# Nanobody edits against a Frankiaceae deaminase-reductase domain protein

The target was a bacterial bifunctional deaminase-reductase C-terminal domain-containing protein from Frankiaceae.

Target sequence: MRVLLSTDVSVPPDSSRNAHAYPASAPGSTEVDLDIVYGLPELTAGIPHIRSNFVASVDGAIEIDGRSGDLGGPADLRVFRALRWLADVVLVGAGTVRTEDYGPVPVPAARQEIRVAAGLAPIPPVAVVSGRLDLDPDARLFGGAVRPLLLTCEAAPIELRRALEPVADVVSCGERTVEPAAVLAALAERGLLRVLTEGGPTLHSQLARAGLLDEVCVTLAPVLAGPARLGMMAGASWTAPQHLRLLHVLEEDGSLFLRFGR

Starting nanobody (numbered sequentially, like the target): QVKLQESGGGLVQPGESLTLSCAVSVRSFSLYTLGWYRQAPGKQREMVASIRSDGTTKYLDSVKGRFTVSRDNTKNTVKLQMNSLKPEDTAIYYCNALRESRFKEYSYWGQGTQVTVSS

Predicted structure:
């Protein structure tokens, strides 16, 4: 994977010898070090940093036949894993959890050691936003060593809360609905400051509207999905578009890996 | 419907050659890792050769230098060229197509083709 453009100050200044080339991460490697190029900025103490990651077609679809798995390739999978391994928590809406059949975050043993040495938990938990708690306690998500966090509201059915409490940490983040500010407060209280959200489109829009989305990472796959497609944002209308600044562009096999900041 | 169909097996003498072919009906074939596996009677299935989407190959030590795996992304086929065949190469040979995505692993197997090398 090669860097086409970066504004990151950790990337060496332009060298006259290698102005259009970026160093590989290892001898004989064609890959850039994803831990470096996706490195988070210095965090403000107690304030979550929220980064999103999506894969989309050139024409803006985030899925084909109801799943995102048909859009990405091996390079996308490497970026997807690297972003998860940099995070304290993976934040996702219940709809996406059901559609994609989420499980625990896979972290190889060697990578768990690297995370612990850096002061992170060995495996980042999954945090699910669900106002209704419409989740199966026997689902794959609940089968791992790390308990998921369920971010719900007081209006959620008490029977469903009781059914999920044996397998998850259930937290109220609002009265009638799940409130984005309360979600962030719950994460911050637990020291989960490096937040990766994987959507869905409704949660993504809610975070953006609340001014809480710090970065947007998108894989642009070399695919046209055609009409009648689902995009990265759904739900209530916005009063104005939000502008982002480009942080980097990576490329491999015709896919672009775009990173935007506020 | 995903379908993997092997061909090119048969009975041969020691030192002869065979070419196995597998036709693979998947979307985005170029994103798959393709492999050849074999299973002799009473033995566990073992990987013989694999070829990644980037063309990187891997071989079982006992076949290295004798067998060559290749892929054709325009025809959605993977081939195994088997040279200098030995009686120990007698097995059912299976084609495999593997793809990992963000949330799912796709793994598909063919029915297998018999290769018999006379002793």
């Amino acid at each position: 994977m090669r860097v086409l453009l970066s504004t990151d100050v950790s990337v060496p200044p332009d060298s006259s010898r290698n102005a259009h080339a970026y160093p590989a991460s290892a001898p004989g490697s064609t890959e850039v070090d994803l831990d470096i190029v996706y490195g988070l900025p210095e965090l403000t103490a107690g304030i979550p940093h929220i980064r999103s990651n999506f894969v989309a077609s050139v024409d803006g679809a985030i899925e084909i036949d109801g799943r995102s798995g048909d859009l990405g390739g091996p390079a996308d999978l490497r970026v997807f894993r690297a972003l998860r391994w940099l995070a304290d928590v993976v934040l996702v809406g219940a709809g996406t959890v059901r559609t994609e059949d989420y499980g625990p975050v896979p972290v190889p043993a060697a990578r768990q050691e690297i995370r612990v040495a850096a002061g992170l938990a060995p495996i980042p938990p999954v945090a699910v936003v669900s106002g209704r708690l419409d989740l199966d306690p026997d689902a794959r998500l609940f089968g791992g060593a790390v308990r998921p966090l369920l971010l719900t509201c007081e209006a959620a059915p008490i029977e469903l809360r009781r059914a999920l409490e044996p397998v998850a940490d259930v937290v109220s983040c609002g009265e009638r609905t799940v409130e984005p500010a309360a979600v962030l407060a719950a994460l911050a209280e637990r020291g989960l400051l490096r937040v990766l959200t994987e959507g869905g489109p409704t949660l993504h829009s809610q975070l953006a509207r609340a001014g809480l989305l710090d970065e947007v990472c998108v894989t642009l796959a070399p695919v046209l999905a055609g009409p009648a497609r689902l995009g990265m944002m759904a739900g209530a209308s916005w009063t104005a578009p939000q502008h982002l600044r480009l942080l980097h562009v990576l490329e491999e096999d015709g896919s672009l890996f775009l990173r935007f900041g506020r | 419907q995903v379908k993997l169909q092997e061909s090119g097996g048969g009975l041969v003498q020691p030192g002869e050659s065979l070419t196995l072919s597998c036709a693979v009906s998947v979307r985005s074939f170029s994103l798959y890792t393709l492999g050849w596996y074999r299973q002799a009677p009473g033995k566990q299935r073992e990987m013989v050769a694999s070829i990644r989407s980037d063309g990187t190959t891997k071989y079982l030590d006992s076949v290295k230098g004798r067998f060559t795996v290749s892929r054709d992304n325009t025809k959605n086929t993977v081939k195994l060229q088997m040279n200098s065949l030995k009686p120990e190469d007698t097995a059912i040979y299976y084609c495999n197509a593997l793809r990992e995505s963000r949330f799912k692993e796709y793994s598909y197997w063919g029915q297998g083709t018999q290769v018999t090398v006379s002793s």

All structures and binding effects described here are computational predictions that await experimental testing.

## E100P/S101D

E100P/S101D, in the binder's CDR3, was predicted to diminish binding relative to the starting design, the initial reference. Binder Glu100 had formed a salt bridge with target Arg81, whereas the uncharged proline kept only the contact with target Leu77. Asp101, like the serine, lay against target Gly69, but brought negative charge near target Asp70. Either change could have contributed.

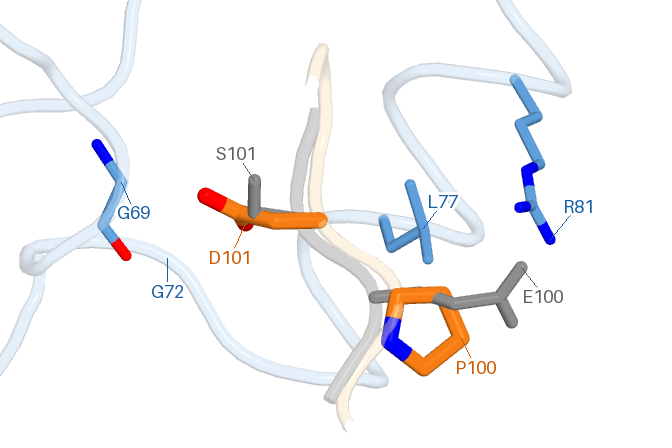
E100P/S101D near target Gly69, Leu77 and Arg81, with old side chains in gray, new ones in orange and target residues in blue. In every panel, a dashed line is a polar contact in that particular model; the text goes by what most predictions agree on, which may be fewer bonds.

## R99K/F103W

The CDR3 edits R99K/F103W were predicted to be harmful. Binder Arg99 had hydrogen-bonded to the backbone of target Gly69 and Gly72; lysine reached that of Asp70 and Gly72 instead. Trp103 retained the phenylalanine's contacts with target Phe80, Glu100 and Tyr102 and added a hydrogen bond to that glutamate. However, the pose shifted, perhaps to accommodate the larger ring. Binder Ser53 gained a hydrogen bond to target Asp253, but the salt bridge to target Arg81 was lost.

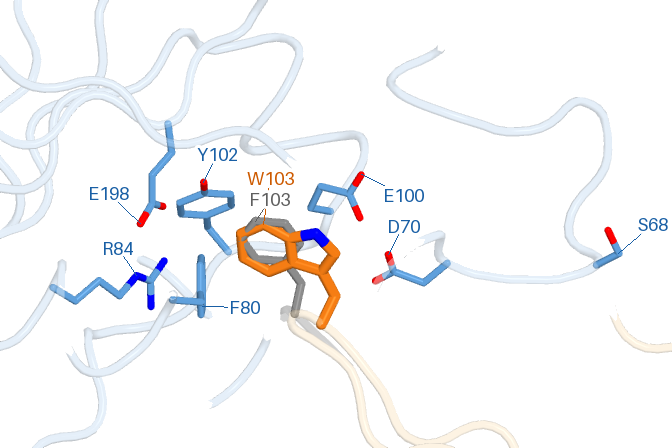
F103W beside target Phe80, Glu100 and Tyr102.

## R99Y/R102E

R99Y/R102E was predicted to diminish binding sharply, and the candidate could not be docked with confidence. In the reference, CDR3 Arg102 lay against target Val55 and Phe80 and formed a salt bridge with target Asp76. Glutamate would probably repel that aspartate, although the simultaneous removal of the binder's Arg99 prevented a firm attribution.

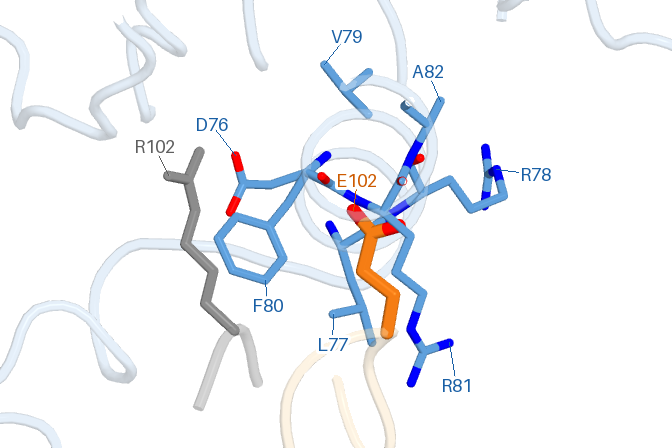
R102E overlaid on the reference pose, near target Asp76, Leu77 and Phe80.

## S53V/R102Y

Predicted binding fell with S53V/R102Y, and no reliable pose emerged. The binder's CDR2 Ser53 had only grazed target Pro74, so position 102 was the likelier cause. Tyrosine offers a surface suited to target Val55 and Phe80, but no positive charge for Asp76.

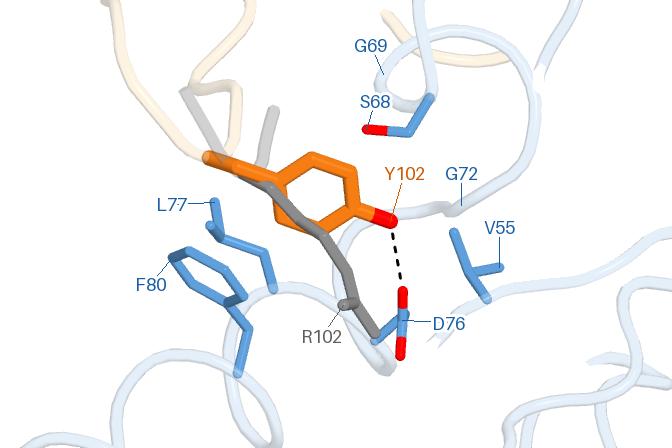
R102Y among target Val55, Asp76 and Phe80.

## S28F/K104R

S28F/K104R was predicted to boost binding, and this candidate became the reference. Neither original residue had made a persistent target contact. In CDR1, Phe28 now rested on target Val223, a hydrophobic loop residue. In CDR3, Arg104 formed a salt bridge with target Glu100, hydrogen-bonded to the backbone of Thr99 and lay against Arg67 despite their like charges. Arginine's broad guanidinium group can engage several partners at once, which may explain its difference from lysine.

Elsewhere, binder Arg102 gained contact with target Gly69, while binder Tyr106 and Arg99 gained hydrogen bonds to target Asp70, the latter to its backbone. The two edits' contributions were not separated.

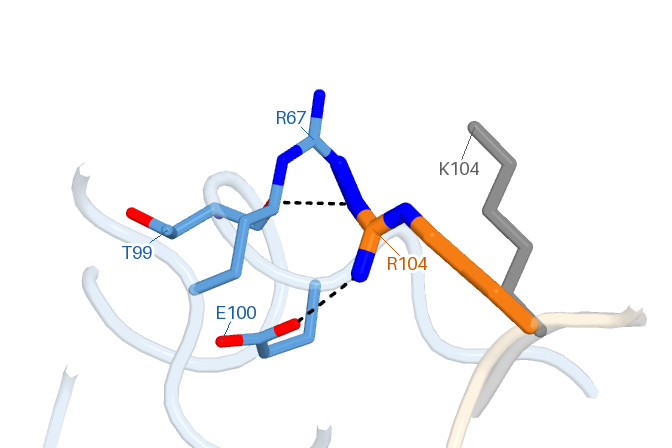
K104R beside target Arg67, Thr99 and Glu100.

## S101T/Y106W

Though chemically conservative, S101T/Y106W was predicted to be very harmful. In the new reference, CDR3 Ser101 and Tyr106 both hydrogen-bonded to Asp70, in a target helix. Thr101 bonded to the backbone of target Gly69 instead, and Trp106 touched Asp70 without a hydrogen bond. Binder Leu31 also lost contact with target Gly73. The aspartate seemed to favor precisely placed hydroxyl groups.

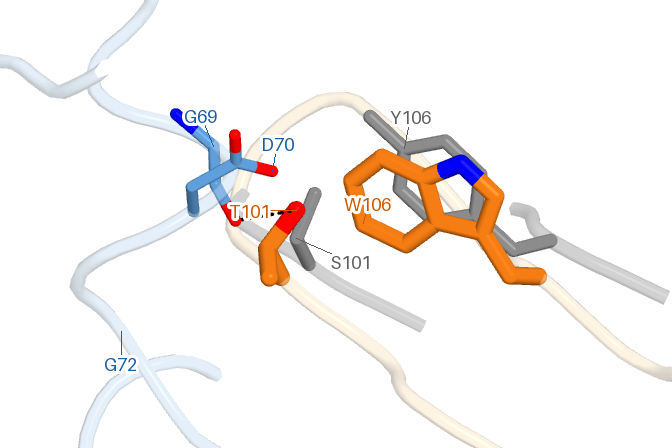
S101T/Y106W around target Gly69, Asp70 and Gly72.

## F28Y/R104V

F28Y/R104V produced a large predicted loss of binding and left the pose uncertain. Tyr28 added a polar hydroxyl to the binder ring that had met target Val223. The short, nonpolar Val104 could not reproduce arginine's bonds to target Thr99 and Glu100, plausibly the greater cost.

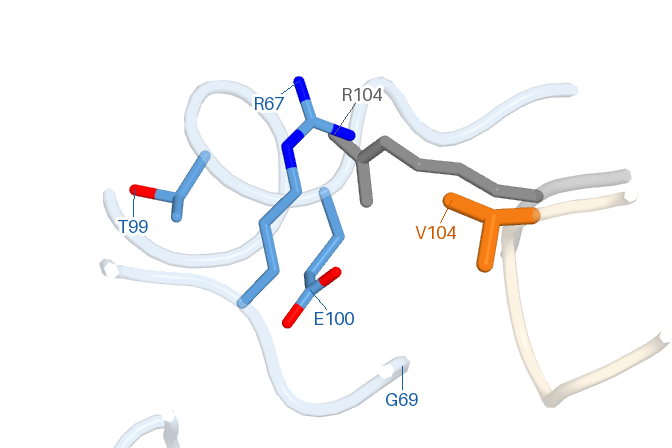
R104V near target Arg67, Thr99 and Glu100.

## D54K/R104F

D54K/R104F was likewise predicted to be very harmful, with no dependable pose. The binder's CDR2 Asp54 had only brushed target Asp253, so lysine might have offered a favorable charge pairing. Any such benefit was apparently outweighed at position 104, where phenylalanine supplied bulk but neither charge nor side-chain hydrogen bonding for target Glu100 and Thr99.

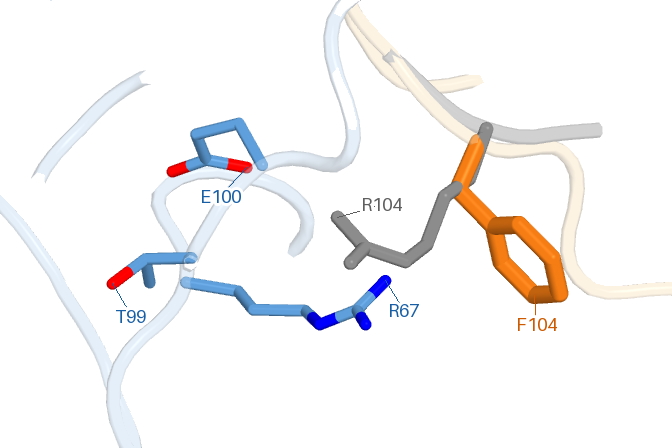
R104F near target Arg67, Thr99 and Glu100.

## L31Y/R99F

L31Y/R99F was predicted to be helpful and was carried forward in the reference. CDR1 Leu31 had contacted only target Gly73. Tyrosine spread across target Leu71, Gly72, Gly73 and Pro74 and hydrogen-bonded to the Leu71 backbone. Glycines leave the main chain exposed, which suits a flat ring bearing a hydroxyl.

In CDR3, Phe99 gave up arginine's hydrogen bonds to the backbone of target Asp70 and Gly72 and made only glancing contacts. Tyr31 was therefore the more plausible source of the gain, though it was not tested alone, and the Arg99 bonds appeared dispensable in this setting.

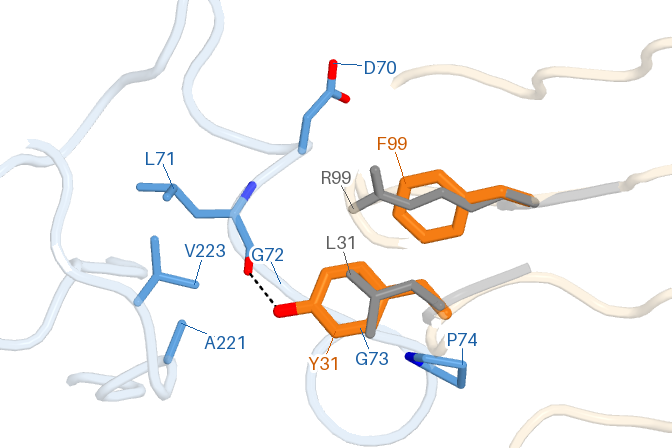
L31Y/R99F along target Asp70, Leu71, Gly72, Gly73 and Pro74.

## F103V/R104Q

F103V/R104Q was predicted to diminish binding greatly. Binder Phe103 had contacted target Gly69, Phe80, Glu100 and Tyr102, of which the smaller valine reached only Glu100. The neutral Gln104 lost the salt bridge and backbone hydrogen bond and scarcely met target Arg67, suggesting that polarity alone could not replace arginine. Binder Ser101 also lost its hydrogen bond to target Asp70, and a new contact between binder Phe28 and target Ile64 did not compensate.

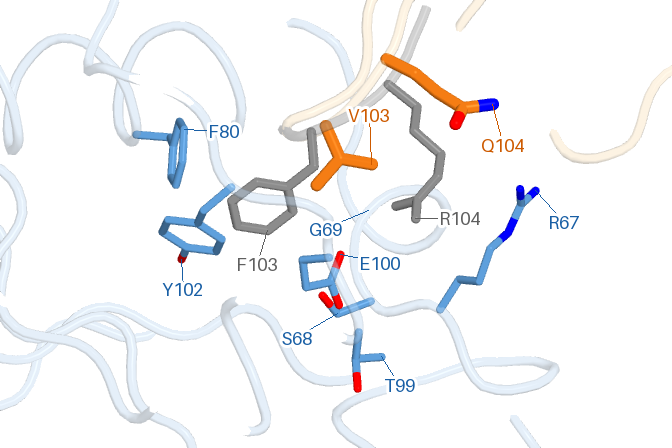
F103V/R104Q among target Arg67, Phe80, Glu100 and Tyr102.

## R102P/Y106V

A steep drop in predicted binding followed R102P/Y106V. Binder Pro102 touched target Gly69, Leu77 and Phe80 but lacked arginine's contact with Val55 and salt bridge to Asp76. Val106 made no lasting contact, and target Asp70 lost its hydrogen bonds from both binder Tyr106 and Ser101. Binder Arg104 gained a salt bridge to Asp70, evidently too little to offset these losses.

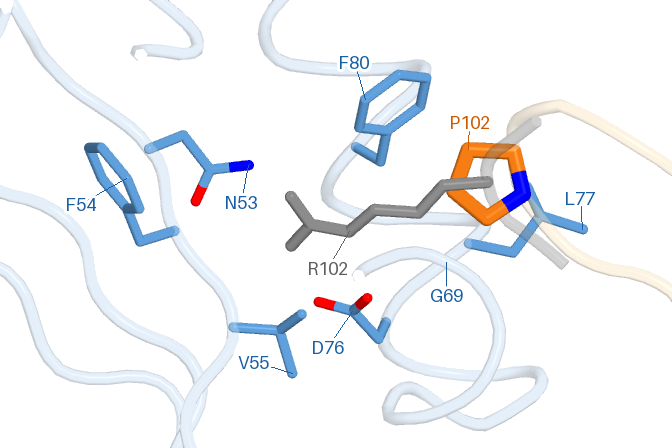
R102P among target Val55, Asp76, Leu77 and Phe80.

## R27L/F103L

R27L/F103L was predicted to be harmful. CDR1 Arg27 had lain against target loop residue Ile64 and formed a salt bridge with Asp65; leucine held neither. Binder Leu103 still met target Phe80, Glu100 and Tyr102 but not Gly69, and binder Ser101 lost its bond to target Asp70. The missing charge, a looser fit without the ring, or both may have been responsible.

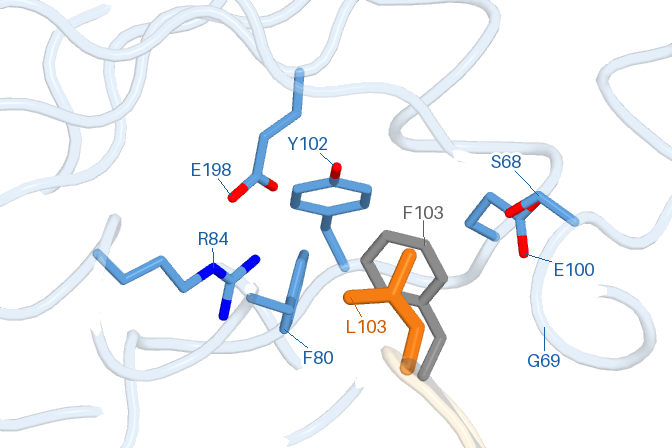
F103L beside target Gly69, Phe80, Glu100 and Tyr102.

## R102A/Y106V

R102A/Y106V was predicted to diminish binding severely, and its placement on the target was unresolved. Binder Ala102 lacked the reach and charge to pair with target Asp76, while Val106 again removed a hydroxyl that had bonded to target Asp70. Because this candidate shared Y106V with the proline candidate, the cost of losing Arg102 could not be isolated.

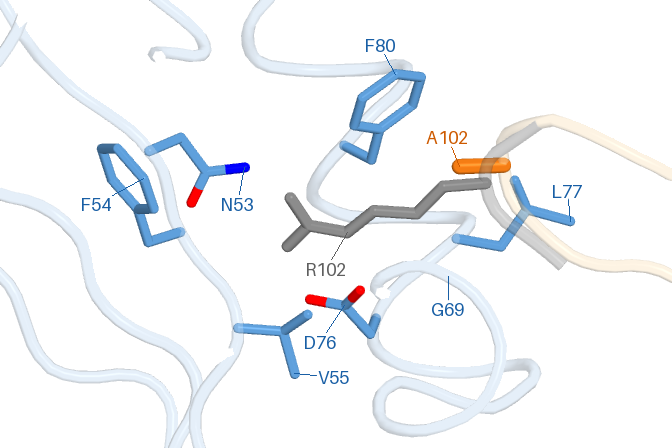
R102A near target Val55, Asp76 and Phe80.

## Y31H/S101M

Y31H/S101M was predicted to be strongly harmful. Binder His31 retained only target Pro74 from tyrosine's contacts, and Met101 exchanged the hydrogen bond to target Asp70 for contact with Gly69 and Gly72. The binder shifted: its Arg27 left target Ile64 and Asp65, and its Phe28 moved from target Val223 to Pro74 and Asp253. The two original hydroxyl-bearing residues may thus have helped fix the binder's orientation.

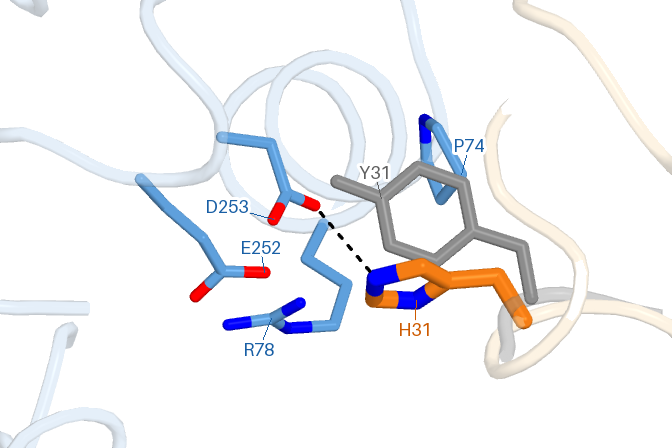
Y31H with the reference binder overlaid on the candidate's pose, near target Pro74, Arg78 and Asp253.

## F103R/R104W

The CDR3 pair F103R/R104W was predicted to diminish binding substantially and gave no trustworthy pose. Arg103 would bring charge to a site lined by target Phe80 and Tyr102, while Trp104 could not form the salt bridge to target Glu100. Having an arginine and an aromatic residue in the opposite order apparently did not suffice.

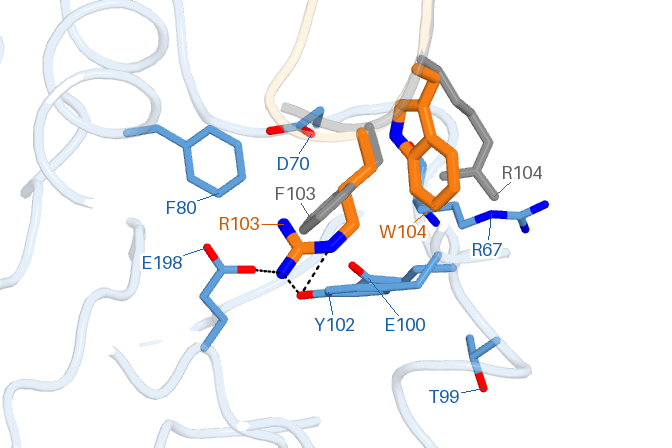
F103R/R104W among target Arg67, Phe80, Glu100 and Tyr102.

## Final design and target preferences

The best design carried S28F/L31Y/R99F/K104R. It was predicted to bind far better than the starting nanobody, with moderate confidence in the modelled interface.

Final sequence: QVKLQESGGGLVQPGESLTLSCAVSVRFFSYYTLGWYRQAPGKQREMVASIRSDGTTKYLDSVKGRFTVSRDNTKNTVKLQMNSLKPEDTAIYYCNALFESRFREYSYWGQGTQVTVSS

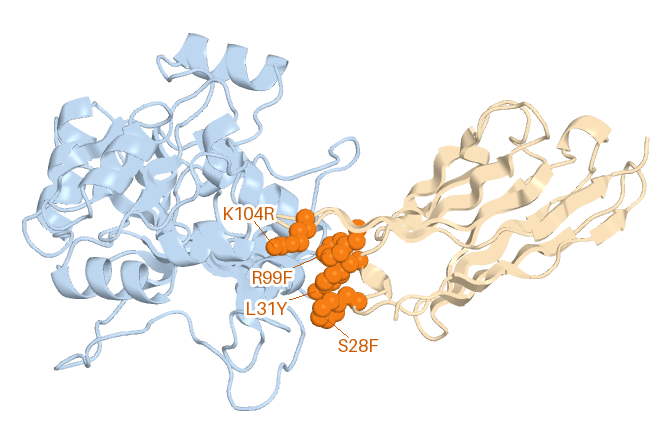
The final complex, with the target in pale blue, the binder in pale orange and side chains that differ from the start as orange spheres.

The predictions favored a CDR3 that matched the target's charges: binder Arg102 for target Asp76, binder Arg104 for target Glu100, and binder Glu100 for target Arg81. They also favored Phe103 against the target's aromatic Phe80 and Tyr102, and the hydroxyls of Ser101 and Tyr106 for target Asp70. In CDR1, the preferred residues were a basic Arg27 for target Asp65, a hydrophobic Phe28 for target Val223, and Tyr31 along the target's Leu71–Pro74 stretch. Binder position 99 did not need a positive charge, at least alongside Tyr31.

Because edits came in pairs, these individual preferences remained inferences. The predictions argued most consistently against replacing the binder's Arg102, Phe103 or Arg104, and also against disturbing the hydroxyls facing target Asp70, even with similar side chains.